# A nanobody against mouse Stard4

The surface this nanobody covered on mouse StAR-related lipid transfer protein 4 (Stard4) spanned an N-terminal helix, a patch of beta sheet and neighbouring loops. Its binding poses and the effects of each edit were calculated, and only experiments could confirm them.

Target sequence: ASISTKLQNTLIQYHSIKEDEWRVAKKVKDVTVWRKPSEEFNGYLYKAQGVMDDVVNNVIDHIRPGPWRLDWDRLMTSLDVLEHFEENCCVMRYTTAGQLLNIISPREFVDFSYTVGYEEGLLSCGVSVEWSETRPEFVRGYNHPCGWFCVPLKDSPSQSLLTGYIQTDLRGMIPQSAVDTAMASTLANFYSDLRKGLR

Starting nanobody: QVQLVESGGGLVQAGGSLRLSCAASGFTFRDYAMGWYRQAPGKQRELVAAITISGSTTYGDSVKGRFTISRGNAKNTVYLQMNSLSVEDTAVYYCARGFHFWWGSTYEVYFYYWGQGTQVTVSS

Backbone model:
Amino acid sequence: ASISTKLQNTLIQYHSIKEDEWRVAKKVKDVTVWRKPSEEFNGYLYKAQGVMDDVVNNVIDHIRPGPWRLDWDRLMTSLDVLEHFEENCCVMRYTTAGQLLNIISPREFVDFSYTVGYEEGLLSCGVSVEWSETRPEFVRGYNHPCGWFCVPLKDSPSQSLLTGYIQTDLRGMIPQSAVDTAMASTLANFYSDLRKGLR
Amino acid sequence: QVQLVESGGGLVQAGGSLRLSCAASGFTFRDYAMGWYRQAPGKQRELVAAITISGSTTYGDSVKGRFTISRGNAKNTVYLQMNSLSVEDTAVYYCARGFHFWWGSTYEVYFYYWGQGTQVTVSS
């Protein structure tokens, strides 16, 4: 109860950060990525926003842990549910492909995941937990509080507005410019890949 | 099936010591944070001690300096050494399993599975 509530409140707090605190990091078509310094680690909190041509439930069902995530997300290479608490709440382990010609080698994450109602839509959020088992082909990263808000568009209820907040410590010895490039590109690609997966 | 079985409770005089044990089975013990909670009659359940997978520990304010949590990963067991006991330590003590994570610069632990408990009674 306390971790779920704390996560939800933290993401709602991020969603209230004033526009002038953000700096644009990347724009691709109608998707904008911003960033600001993270309060959780020595790195950035990224914000991304764009419109999806689908209803909230289907968009979030493709993002949250579930059967469709690996079908569309070209960065994610595996996903295993390690502990299932309730339908909306689990601990999962997932892996990501190498990036920037393997300057960023494959990563793995072990995350607590929680999905809950938010206004007329949904919030799917998470944070990494400590997990002792490691595998030599992966570097263990850490996701600080993160999540995706998805609400119907007011004037077009068959569409939804998807806003993400991401702050990932990739760990290891990676040049900062490579981290910055990878994070911004990953968020832009997330939208384009998800749009293809929803078709 | 996941099981947490506490032992080592009982009656002890004030100033005395007890060592609680919690035998765990049905899961990979070393992957989980472990802890002890207690509940006295008419009071809310309170954290006594927690230990992370790396061995880092935290304690409730009322027991700090007197109680020590430890874990034996080879024996799938978590322990609570309780010294300098007082009547206020009388409670049912519960073993707990959970995950830990970082929130800012601090460890936090989320406990979601509990044993049946063992009674500790401290007489004056």
């Amino acid at each position: 109860a306390s971790i779920s509530t704390k996560l939800q409140n933290t993401l709602i707090q991020y969603h209230s950060i004033k526009e002038d605190e953000w700096r644009v990091a990347k724009k691709v078509k109608d998707v904008t990525v911003w960033r600001k310094p993270s309060e959780e680690f020595n790195g950035y909190l990224y914000k991304a926003q764009g419109v999806m041509d689908d209803v909230v439930n289907n968009v979030i069902d493709h993002i949250r842990p579930g059967p469709w995530r690996l079908d569309w997300d070209r960065l994610m290479t595996s996903l295993d549910v390690l502990e299932h608490f309730e339908e909306n709440c689990c601990v999962m382990r997932y892996t990501t492909a190498g990036q920037l010609l393997n300057i960023i080698s494959p990563r793995e994450f072990v995350d607590f995941s929680y999905t809950v109602g938010y206004e007329e839509g949904l919030l799917s959020c998470g944070v990494s937990v400590e997990w002792s088992e490691t595998r030599p082909e992966f570097v263990r990263g850490y996701n600080h509080p993160c999540g995706w808000f998805c609400v119907p568009l007011k004037d077009s209820p068959s569409q939804s507005l998807l806003t993400g907040y991401i702050q990932t410590d990739l760990r290891g010895m990676i040049p900062q410019s490579a981290v910055d490039t990878a994070m911004a590109s990953t968020l832009a690609n997330f939208y384009s890949d998800l749009r293809k997966g929803l078709r | 099936q996941v099981q947490l079985v506490e032992s080592g409770g009982g009656l002890v005089q004030a100033g005395g010591s007890l060592r609680l044990s919690c035998a765990a089975s049905g899961f990979t013990f070393r992957d989980y944070a472990m802890g002890w909670y207690r509940q006295a009659p008419g009071k809310q359940r309170e954290l006594v001690a927690a230990i992370t997978i790396s061995g880092s520990t935290t304690y409730g304010d009322s027991v700090k300096g007197r109680f020590t949590i430890s874990r034996g990963n080879a024996k799938n067991t978590v322990y609570l050494q309780m010294n300098s006991l007082s009547v206020e330590d009388t409670a049912v003590y519960y073993c707990a399993r959970g995950f830990h994570f970082w929130w800012g610069s601090t460890y936090e632990v989320y406990f979601y599975y509990w044993g049946q408990g063992t009674q500790v009674t401290v007489s004056s």

Residues were numbered sequentially along each chain, not by an antibody scheme. Each mutant was built on the best design so far, the current lead, and compared with it.

## The CDR3 aromatics and CDR1

The first mutant combined F101V and W103D, and predicted binding was far weaker. The binder's Phe101 had rested against target Ile3 and Val129, while its Trp103 lay against target Lys6, Leu7, Thr10 and Pro145. Afterwards the nanobody could not be placed reliably. Shrinking one hydrophobic side chain and giving the other a charge probably spoiled the fit to this largely nonpolar patch, though neither edit could be blamed alone. Both were dropped.

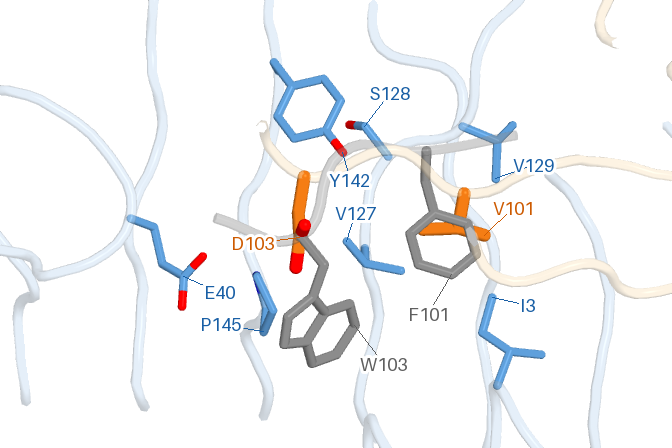
F101V and W103D, with old side chains gray, new ones orange, and target Ile3, Glu40, Val127, Ser128, Val129, Tyr142 and Pro145 blue. Each close-up shows one of several predicted models, with close polar atoms joined by dashes; the description keeps to bonds found in a majority of the models.

Pairing D31I with F101P gave a much poorer predicted binder. In the starting design, binder Asp31 had touched target Trp131 and hydrogen-bonded to target Ser132. An isoleucine side chain could offer no such bond, and proline both removed the ring at position 101 and constrained the CDR3 backbone. Either might have mattered, but the pose was too uncertain to interpret. The start remained the current lead.

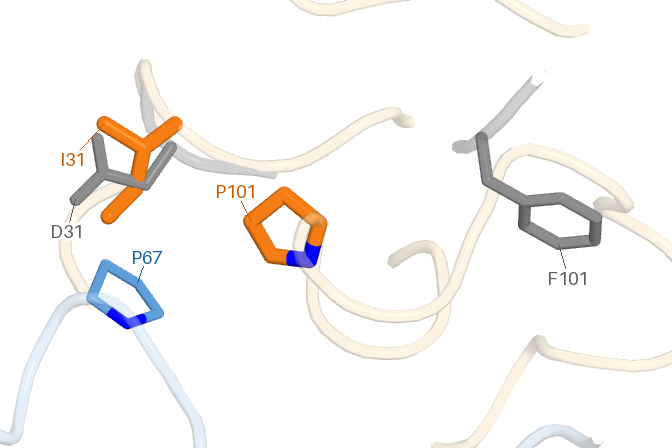
D31I and F101P, with the old binder superimposed on the new pose and target Pro67 drawn.

With D31N and W102Q together, predicted binding was far stronger. Binder Asp31 had sat near another negative charge, target Glu133. The neutral asparagine stayed against target Trp131 and hydrogen-bonded to that glutamate, as well as to the target backbone at Ser132 and Glu133. Binder Gln102 gave up the tryptophan's contacts with target Glu130 but kept those with target Tyr142, and binder Trp103 now reached target Ile3.

Trading repulsion for hydrogen bonding was a plausible explanation, although the edits were never separated. Both went forward in the new current lead.

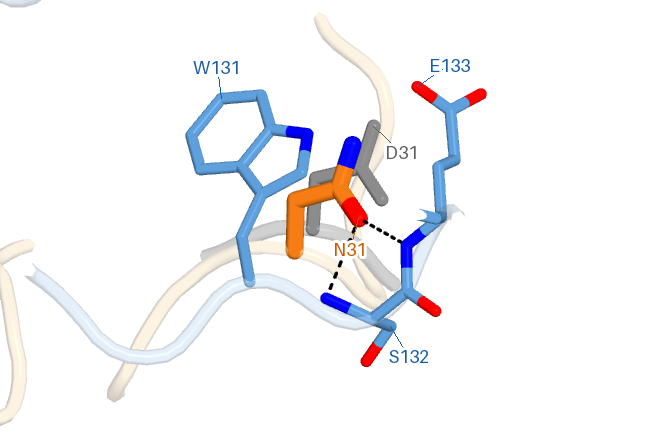
D31N beside target Trp131, Ser132 and Glu133.

## Along the target's Glu130 to Glu133 loop

R30K left predicted binding about the same. Lysine, like arginine, leaned on target Ser132 and bonded to it through the binder's backbone, which probably explained why the swap mattered so little. The current lead kept arginine.

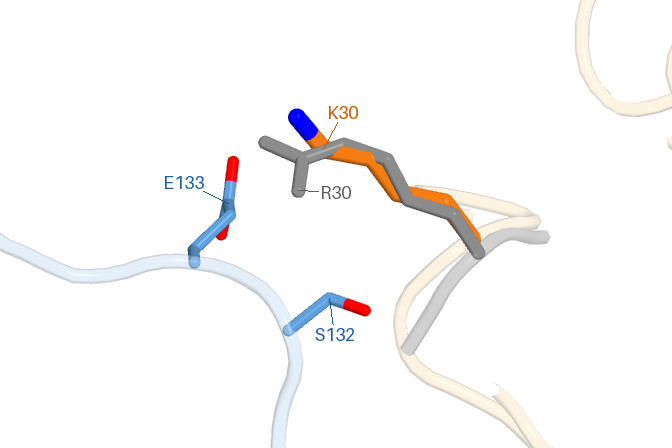
R30K near target Ser132 and Glu133.

H100V made no appreciable difference to predicted binding. Valine preserved the histidine's packing against target Glu130 and the hydrogen bond between their backbones. Elsewhere, binder Tyr110 gained contact with target Phe85, while binder Gln102 stopped leaning on target Tyr142. The histidine ring seemed dispensable, but the edit was not kept.

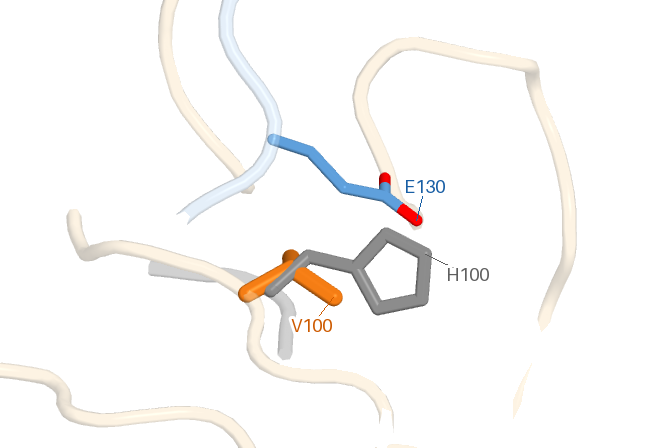
H100V next to target Glu130.

N31F produced a poorer predicted binder. The phenyl ring lay along target Trp131, Ser132 and Glu133, but could not replace the asparagine's hydrogen bonds, suggesting that this spot needed a polar partner. Contacts also shifted in CDR3, where binder Glu108 traded its salt bridge with target Lys6 for a hydrogen bond to target Ser2. Asparagine stayed.

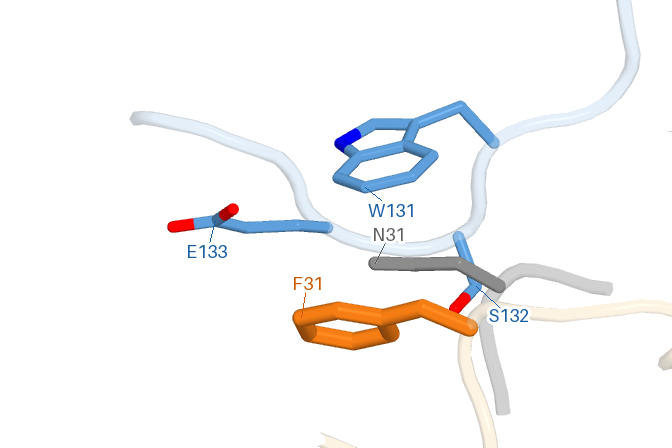
N31F with target Trp131, Ser132 and Glu133.

After H100T, predicted binding was stronger, and this mutant became the current lead. Threonine kept the same backbone bond and packing with target Glu130, and binder Tyr107 now touched that glutamate too. Since the similarly shaped valine had brought no gain, threonine's hydroxyl may have suited the polar surroundings. No new bond from that hydroxyl appeared, however, so the contacts did not settle the reason.

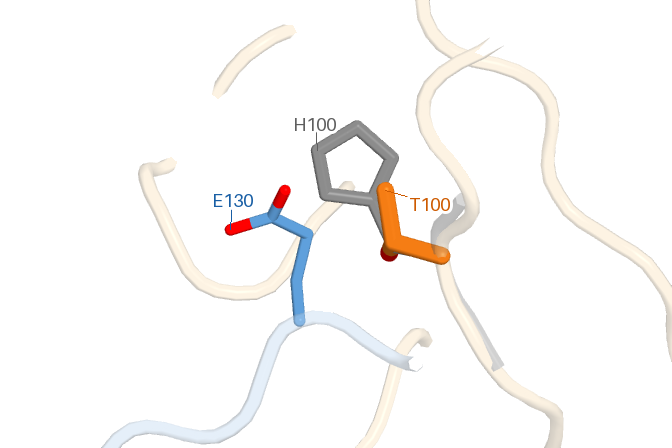
H100T next to target Glu130.

N31Q weakened predicted binding and was set aside. Glutamine carried the same amide on a chain one carbon longer. It still bonded to the target backbone at Ser132 and Glu133, but its side-chain partner on the target switched from Glu133 to Ser132. Phenylalanine had also lost the bond to that glutamate, so asparagine's particular reach appeared to matter along with its polarity.

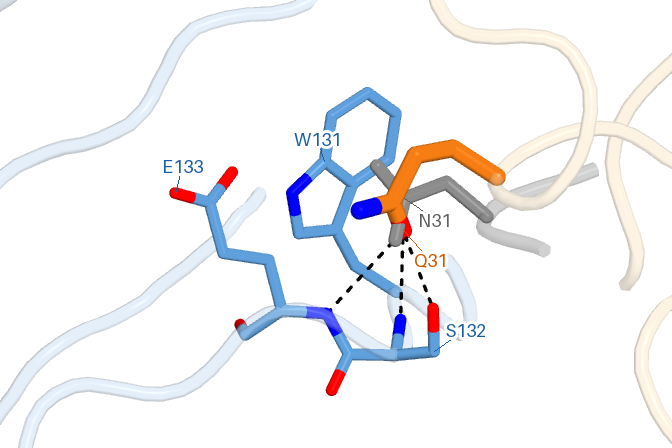
N31Q alongside target Trp131, Ser132 and Glu133.

## CDR2 and the edge of CDR1

For I53Q, predicted binding was essentially unchanged. Binder Ile53, in CDR2, had nestled against target Glu130, Trp131 and Ser132. Glutamine exchanged that packing for a hydrogen bond to the target backbone at Glu130, perhaps a roughly even trade. The current lead stood.

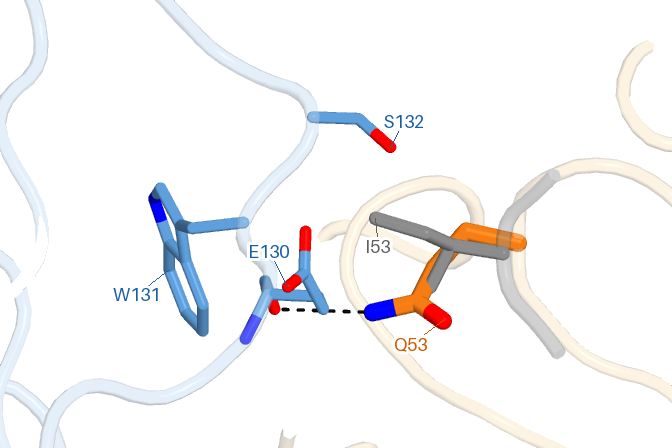
I53Q with target Glu130, Trp131 and Ser132.

The T28Y mutant was about as good a predicted binder as the current lead. Threonine and tyrosine both touched target Glu133, and the much larger ring found no additional partner, as might be expected at the rim of an interface. Threonine was retained.

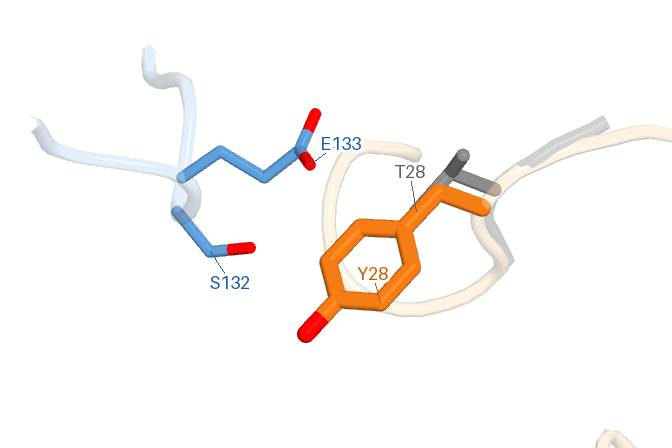
T28Y near target Ser132 and Glu133.

I53N gave a better predicted binder, which took over as the current lead. Like glutamine, asparagine replaced the isoleucine's packing with a hydrogen bond to the backbone of target Glu130. The contacts therefore did not explain why only asparagine helped. One possibility was that its shorter side chain sacrificed less freedom of movement to make the same bond.

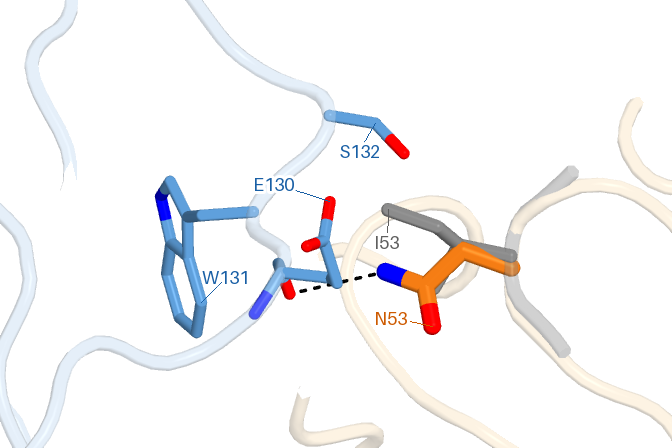
I53N with target Glu130, Trp131 and Ser132.

## From the target's helix and sheet back to CDR1

With Y110M, predicted binding was weaker. The binder's tyrosine had covered target Ser2 and Ile3 at the start of the helix, whereas methionine touched target Ile3 and Phe112. Across the interface, binder Thr28, Arg30 and Asn31 lost their packing against target Glu133. A rigid ring may have seated the nanobody better than a flexible chain did, and the tyrosine stayed.

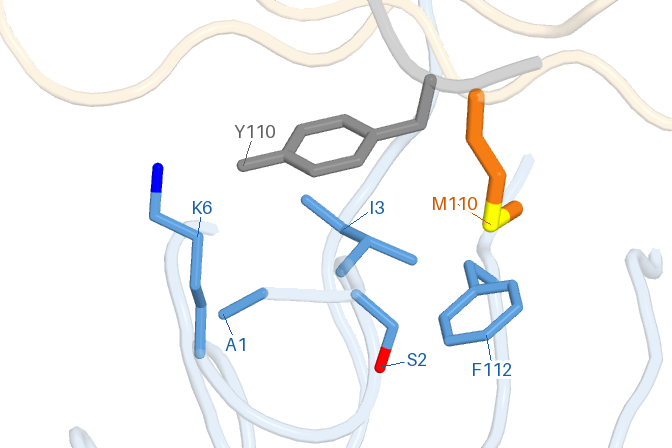
Y110M among target Ala1, Ser2, Ile3, Lys6 and Phe112.

F101N made the nanobody a poorer predicted binder. In the current lead, the phenylalanine occupied a hydrophobic patch formed by target Ile3, Phe112, Val127 and Val129. Of these, asparagine touched only Val127, and binder Trp103 also lost contact with target Leu7. A new hydrogen bond from the asparagine to the backbone of target Ser128 apparently could not repay the lost nonpolar contact. The edit was discarded.

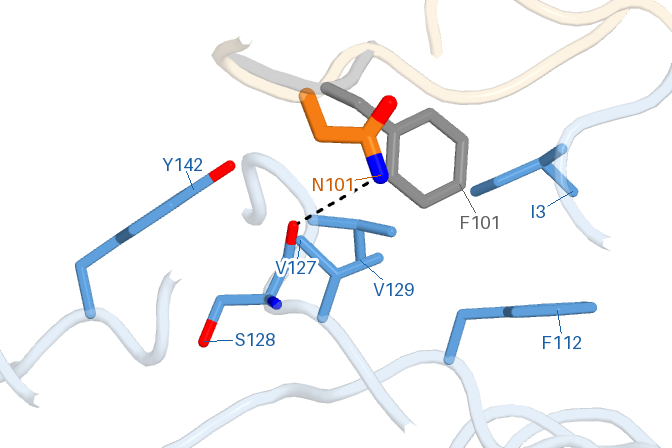
F101N amid target Ile3, Phe112, Val127, Ser128, Val129 and Tyr142.

After R30N, predicted binding held roughly steady. Asparagine lost the arginine's contact with target Glu133 but kept the backbone hydrogen bond to target Ser132. As with lysine, this suggested that the main chain did the useful work at binder position 30. The current lead was unchanged.

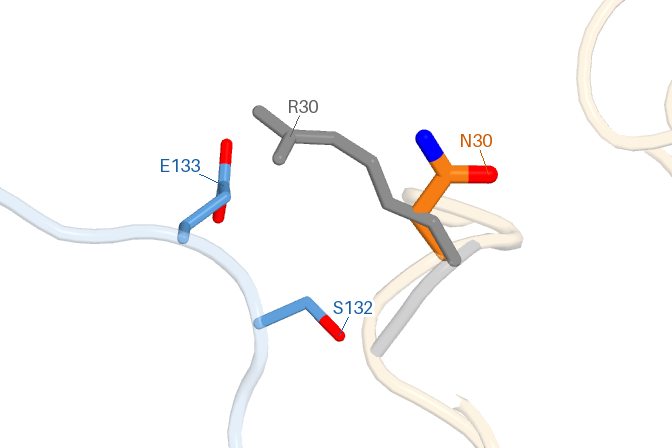
R30N near target Ser132 and Glu133.

## The whole interface

The highest-ranked variant carried D31N, I53N, H100T and W102Q. It was a far better predicted binder than the start, and its interface was modelled with confidence.

Final nanobody: QVQLVESGGGLVQAGGSLRLSCAASGFTFRNYAMGWYRQAPGKQRELVAAITNSGSTTYGDSVKGRFTISRGNAKNTVYLQMNSLSVEDTAVYYCARGFTFQWGSTYEVYFYYWGQGTQVTVSS

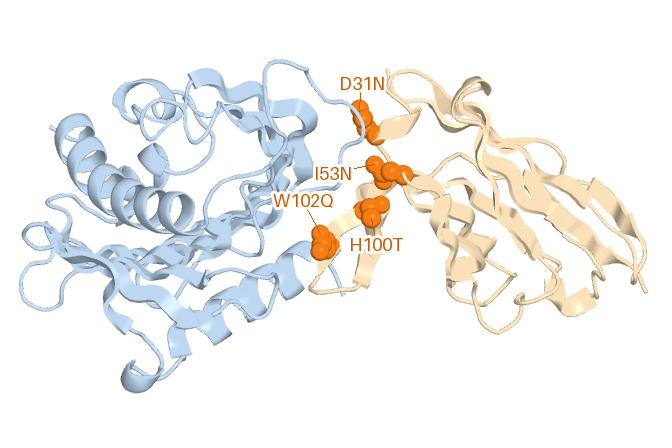
The whole final complex, with Stard4 pale blue, the nanobody pale orange, and the side chains changed by D31N, I53N, H100T and W102Q as orange spheres.

Over the target's helix and adjoining sheet, the predictions favored large aromatic side chains on the binder: Phe101, Tyr110 and probably Trp103, which was only changed as part of a pair. Binder Phe99 also covered the sheet, and binder Arg97 and Glu108 formed salt bridges with target Glu83 and Lys6, respectively, though these positions were never varied.

Along the target's acidic Glu130 to Glu133 loop, the predictions favored short, neutral, polar side chains: asparagine at binder positions 31 and 53, and threonine at 100. Glutamine at 102 was compatible with this arrangement, though its own contribution was unknown, and positions 28 and 30 tolerated the replacements tried.

The predictions argued against giving up the binder's rings at 101 and 110, against a longer or aromatic side chain at 31, and probably against a negative charge there. What they favored overall was aromatic bulk on the hydrophobic patch, with compact hydrogen-bonding groups along the acidic loop.